# Tuning a minibinder against the bacterial S23 ribosomal protein

The starting design is a 63-residue minibinder that lays two helices against its target, the bacterial S23 ribosomal protein.

Target sequence: MKITSFTDLDVWKKGREIRIEIYKLCKTLPREEKFVLIDQMKRAAISVTANIAEGFGRYHFKENIQFLRMARGSLYELLDHLITCKDQNFIKEESFKKIEDIIYTNIKMINQFIKYLNGRENTKGN

Starting design: MTLEEIEKLAKEAANELLKYVAKASDVEDDPDGSKEEYNYYMGKADGYDAFFRALLKILRDNQ

Co-folded model of the target and the binder:
């Protein structure tokens, strides 16, 4: 039994949803994009769920926050890649908006939790 | 309780924590939000966070 496995967490499940959508999108991209755009998108999507899971296995508030920040960074990286996909006409507007909305929802969940943890750290530390 | 049961409780506590953090944030952002409602949700979040951290400590100490 692994104490760092939090796959039932809503914040992780939202990240998983994003990863699924990104992999689905990548299957439709031109083969020419395999080595840069597709590779970068898949790595960022994997990092989202990995960092959320890692952070929730951490007892200390500051370590948890650190991993949540890394997950958030990967989500913003994905937003940038989606804009590239839109600029190159690789994604329809409807699909772009759908994935964008899911990513912003996950960022909001992470931001709310980081704010909470920062508040707890200050109270506990005193 | 088994370590597996403790892990299940930790996951449940973490989800409750996240739920009440989101509820408190929504009340805080609402121009019509009440201080009493905010304090209720924050109290729930604090309780679940403390429980979650205690369960994580038990799991770590029994590896």
């Amino acid at each position: 039994m692994k104490i760092t496995s939090f796959t039932d967490l809503d914040v992780w499940k939202k990240g998983r949803e994003i990863r699924i959508e990104i992999y689905k999108l990548c299957k439709t991209l031109p083969r020419e994009e395999k080595f840069v755009l597709i590779d970068q998108m898949k790595r960022a999507a994997i990092s989202v769920t990995a960092n959320i899971a890692e952070g929730f296995g951490r007892y200390h508030f500051k370590e948890n926050i650190q991993f949540l920040r890394m997950a958030r960074g990967s989500l913003y990286e994905l937003l940038d890649h989606l804009i590239t996909c839109k600029d190159q006409n690789f994604i329809k507007e409807e699909s772009f908006k759908k994935i964008e909305d899911i990513i912003y929802t996950n960022i909001k969940m992470i931001n709310q939790f980081i704010k909470y943890l920062n508040g707890r750290e200050n109270t506990k530390g005193n | 309780m088994t370590l597996e049961e403790i892990e299940k409780l930790a996951k449940e506590a973490a989800n409750e924590l996240l739920k009440y953090v989101a509820k408190a944030s929504d009340v805080e952002d609402d121009p019509d939000g009440s201080k009493e409602e905010y304090n209720y949700y924050m109290g729930k979040a604090d309780g679940y966070d403390a429980f979650f951290r205690a369960l994580l400590k038990i799991l770590r100490d029994n590896q």

The binder's first helix runs from the target's N-terminal segment past target F56 and F113. Its second helix rests on target Y116, forms a salt bridge with target R120 and reaches the loop carrying target Y59.

All structures and binding effects here are computed predictions, not measurements. Each variant makes substitutions in the best binder so far, called the reference, and is compared with it.

## A to Y at position 45

Problem: Is the variant with A to Y at position 45 worse at binding than the reference?

Solution: Yes, it is predicted to be worse. Binder A45 sits against target Y116 and makes a backbone hydrogen bond to it. With tyrosine, no reliable pose emerges, perhaps because the ring lacks room.

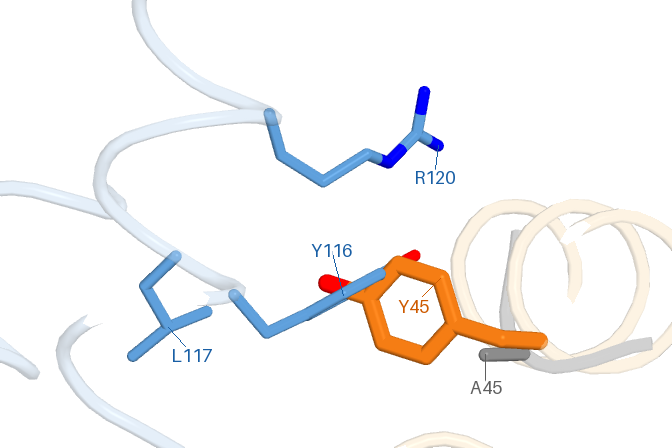
A to Y at position 45, overlaid on the earlier pose near target Y116 and R120, with the old side chain gray, the new one orange and target residues blue. Throughout, dashed lines are the polar contacts of just the one model drawn; the text counts only contacts that most of the models share.

## L to E at position 18, D to E at 26, V to A at 27

Problem: Do these substitutions improve or worsen binding?

Solution: They improve predicted binding, and this variant becomes the reference. Binder L18 touches target V11, F56 and F113. Glutamate keeps the F113 contact and hydrogen-bonds to the backbone of target D10 and V11, which may outweigh the nearby negative charge of D10. Binder E26 and A27 make no lasting target contact, though their contribution is not separated here.

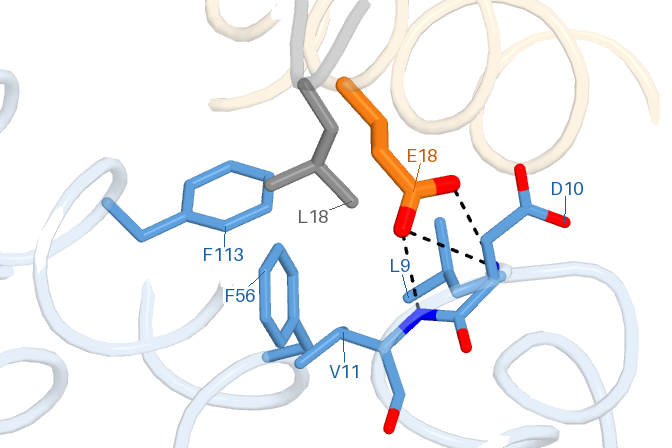
L to E at position 18, beside target D10, V11 and F113.

## R to A at position 60

Problem: Is this substitution harmful or helpful to the complex?

Solution: It is predicted to help, and is carried forward. Near the end of the second helix, both residues lean on target Y59. The long, charged side chain seems dispensable, but the contacts do not explain the gain.

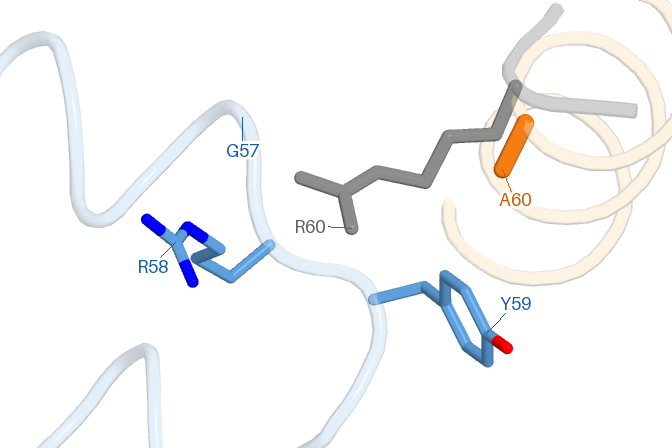
R to A at position 60, beside target R58 and Y59.

## R to M at position 53

Problem: Could this substitution cost the binder some grip?

Solution: Yes, the modelled grip loosens. Binder R53 touches target Y59 and F61 and hydrogen-bonds to the backbone of target R58. Methionine still reaches the loop but cannot donate that bond, and binder D46 loses its links to target R120. Both losses plausibly matter.

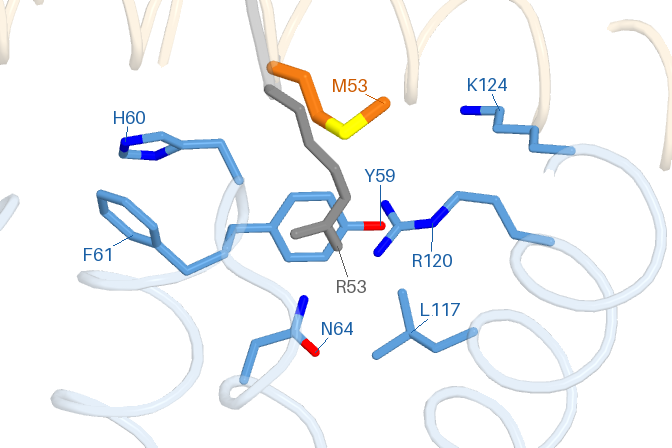
R to M at position 53, near target Y59, H60, F61 and R120.

## A to G at position 22, F to L at 52

Problem: Does this pair disrupt association with the target?

Solution: No, it is predicted to promote association, and both substitutions join the reference. Binder F52 rests on target F56, whereas leucine meets target F6. Binder A14 also gains target F6, and binder L56 gains target G57, suggesting a snugger fit. Glycine gives up only a faint contact with target Q112. Neither substitution can be credited alone.

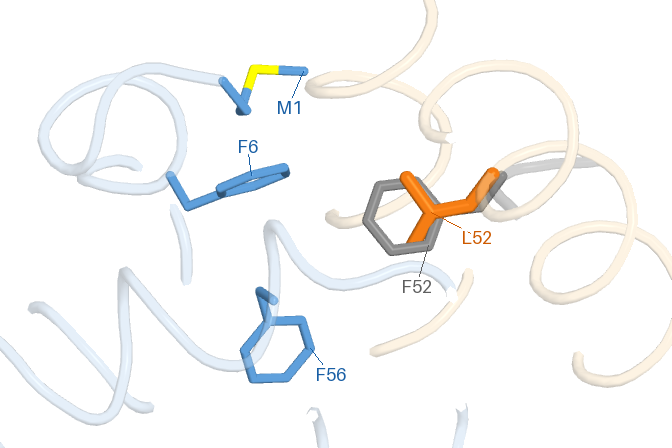
F to L at position 52, beside target F6 and F56.

## E to K at position 18

Problem: Is this variant a poorer binder than the reference?

Solution: Yes, it is predicted to be far poorer, with no dependable pose. Lysine might seem a natural partner for target D10, but it cannot accept the backbone hydrogen bonds that binder E18 does. Those bonds apparently matter more than pairing charges.

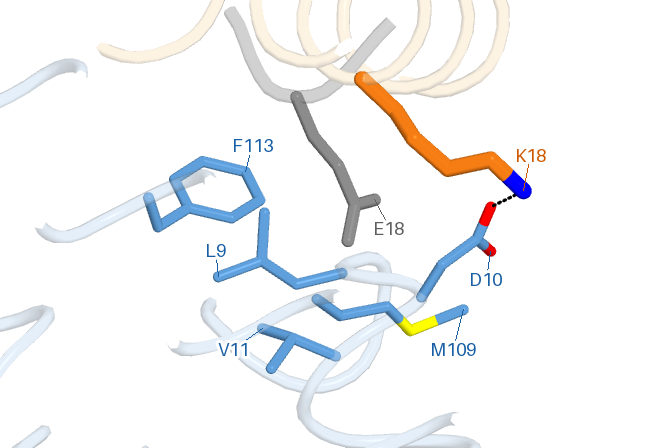
E to K at position 18, near target D10 and V11.

## M to I at position 42, D to W at 49

Problem: Does this pair strengthen or weaken binding?

Solution: It weakens predicted binding. Binder position 42 touches target Y116 either way. Tryptophan adds contacts with target F61 and L117 but gives up the salt bridge to target R120, while binder D46 and R53 each lose a hydrogen bond. Its bulk may unsettle these neighbors.

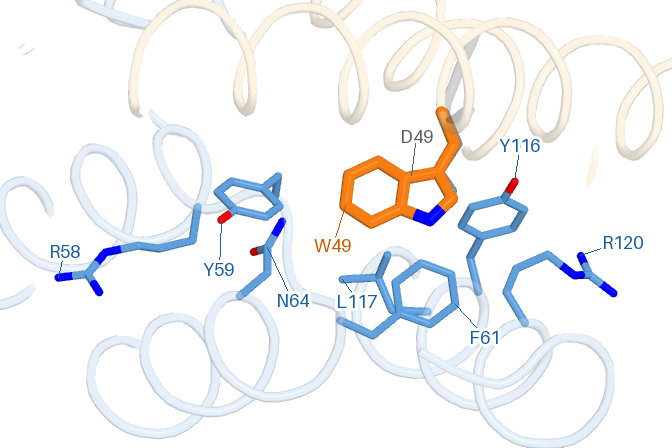
D to W at position 49, among target F61, Y116, L117 and R120.

## D to N at position 49

Problem: Does this substitution harm or help the complex?

Solution: Neither; the prediction is roughly neutral, so the reference keeps D49. Asparagine, similar in size but uncharged, stays against target Y116 without the salt bridge to target R120. That bridge therefore looks nonessential.

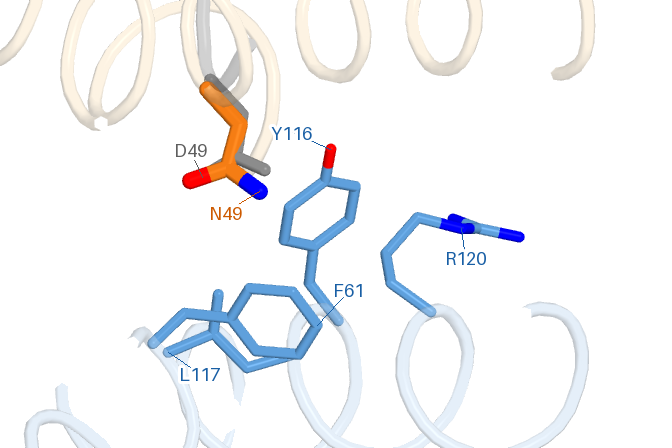
D to N at position 49, beside target Y116 and R120.

## E to D at position 28, D to K at 49, K to R at 57

Problem: Could these substitutions loosen the binder's hold?

Solution: Yes, the predicted hold is far looser, and no trustworthy pose remains. In the reference, these positions meet target K115, R120 and Y59, respectively. The new lysine may repel target R120, and the shorter aspartate may fall short of target K115, but their effects cannot be separated.

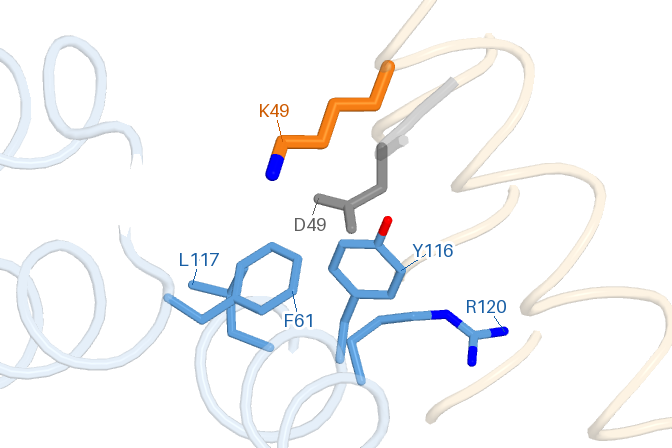
D to K at position 49, near target Y116 and R120.

## K to E at position 11, E to K at 18, L to K at 59

Problem: Does this combination disrupt association?

Solution: Yes, severe disruption is predicted, and the binder cannot be placed with confidence. In the reference, binder K11 touches target S5 and binder L59 touches target M1. Changing them may contribute, but lysine at position 18 is already very damaging alone.

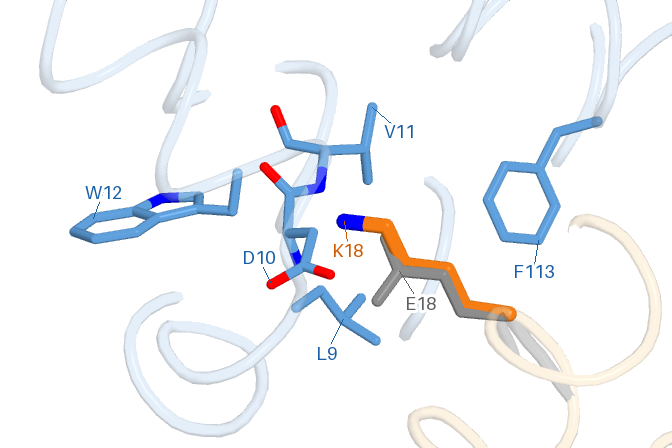
E to K at position 18, overlaid on the earlier pose near target D10 and V11.

## D to V at position 49, K to G at 57

Problem: Is this variant worse at binding than the reference?

Solution: Yes, it is predicted to be much worse. Valine touches target F61 instead of Y116 and R120, and glycine only grazes target Y59, where lysine rested. Both new residues are also relatively poor helix formers, which could compound the damage.

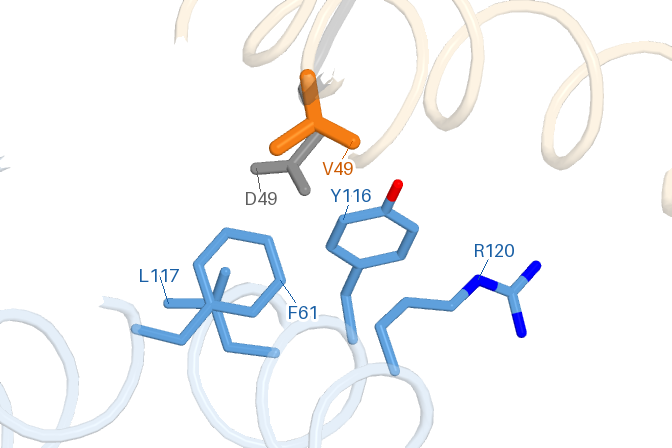
D to V at position 49, near target F61, Y116 and R120.

## E to I at position 7, A to W at 45, R to M at 53

Problem: Do these substitutions improve or worsen binding?

Solution: They greatly worsen predicted binding, leaving no credible pose. Methionine at position 53 is unfavorable alone, and tryptophan may crowd target Y116, as suspected for tyrosine. The effect of replacing binder E7, which touches target M1, is unresolved.

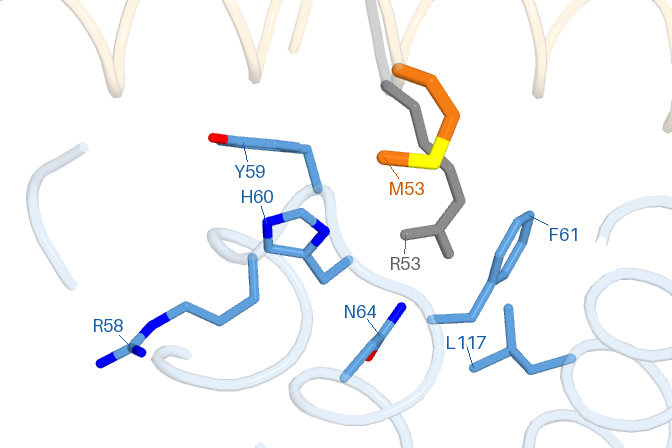
R to M at position 53, overlaid on the earlier pose near target R58, Y59 and F61.

## E to L at position 18, D to N at 49, L to F at 52

Problem: Is this combination harmful or helpful?

Solution: It is predicted to be very harmful. Leucine loses the backbone bonds to target D10 and V11, and phenylalanine trades target F6 for F56. Since asparagine at position 49 is neutral alone, these two reversions are the likelier causes.

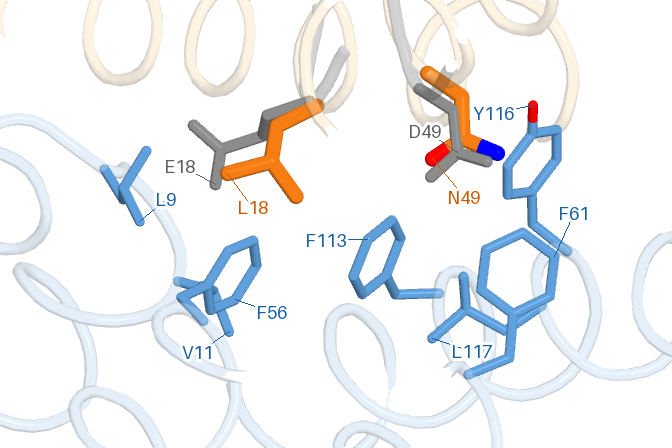
E to L at position 18 and D to N at 49, with target F56, F113 and Y116.

## E to M at position 18

Problem: Could this substitution cost the binder some grip?

Solution: Yes, the computed grip loosens sharply. Methionine lies against target V11, F56 and F113, much as the original leucine does, but loses glutamate's hydrogen bonds. This suggests that hydrophobic contact here cannot replace bonding to the target's backbone.

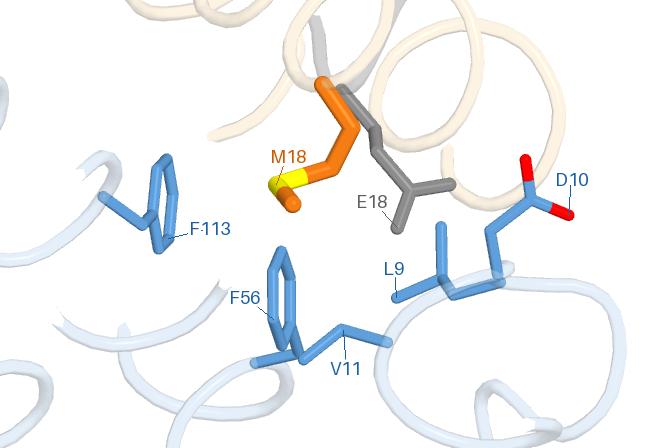
E to M at position 18, beside target V11, F56 and F113.

## N to E at position 15, A to L at 45, L to Y at 56

Problem: Do these substitutions disrupt association?

Solution: Yes, predicted association suffers badly, and the binder shifts. Binder L56 nestles against target M1, G57 and Y59, whereas tyrosine hydrogen-bonds to target S5 and D8. Binder L45 still touches target Y116, and position 15 loses its faint contacts. Added bulk at 45 or 56 may force the move.

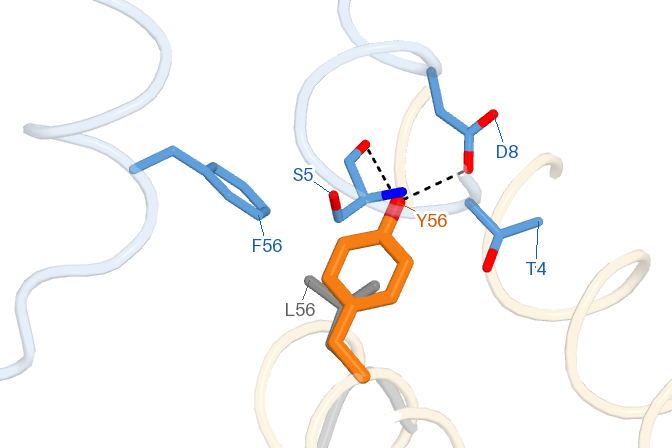
L to Y at position 56, with the old binder overlaid on the new pose near target S5 and D8.

## K to Y at position 11, A to Q at 50, L to Q at 56

Problem: Does this variant bind less well than the reference?

Solution: Yes, it is predicted to bind far less well, again in an altered pose. Tyrosine extends the contact with target S5 to T4 and F6, while position 50 still only brushes target R120. Binder Q56 bonds to the backbone of target F56 but leaves target M1 and G57. Losing leucine's packing is a plausible, unisolated cause.

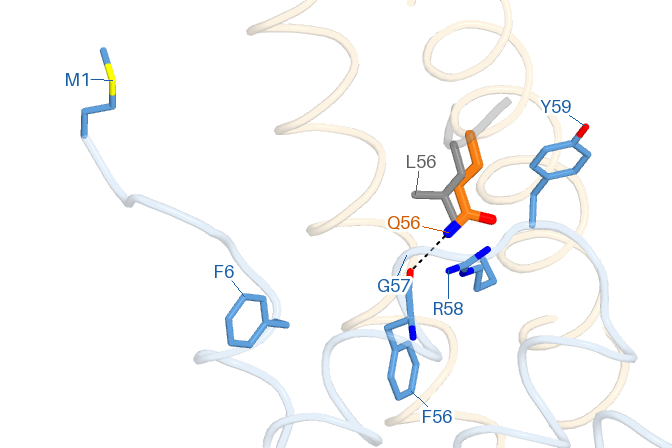
L to Q at position 56, near target M1, F56, G57 and Y59.

## The resulting design

The best design is predicted to bind far better than the start. It carries L to E at position 18, A to G at 22, D to E at 26, V to A at 27, F to L at 52 and R to A at 60.

Final sequence: MTLEEIEKLAKEAANELEKYVGKASEAEDDPDGSKEEYNYYMGKADGYDAFLRALLKILADNQ

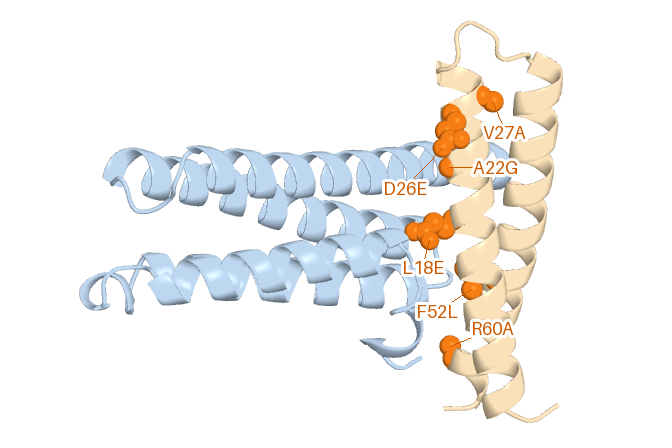
The final complex, with the target pale blue, the binder pale orange and side chains that differ from the start as orange spheres.

## What this target wants

The predictions favor binder side chains that hydrogen-bond to the target's backbone: glutamate at position 18 for target D10 and V11, and arginine at 53 for target R58 and Y59. Around target Y116 and R120, where binder D46 also bonds, they favor small alanine at 45 and a compact polar residue, aspartate or asparagine, at 49. Alanine suits position 60, and leucines appear to suit 52 and 56, though the leucine evidence comes only from combined substitutions.

They disfavor lysine or hydrophobic residues at 18, methionine at 53 and bulk at 45. Less certainly, they also argue against hydrophobic or positive residues at 49, and tyrosine or glutamine at 56.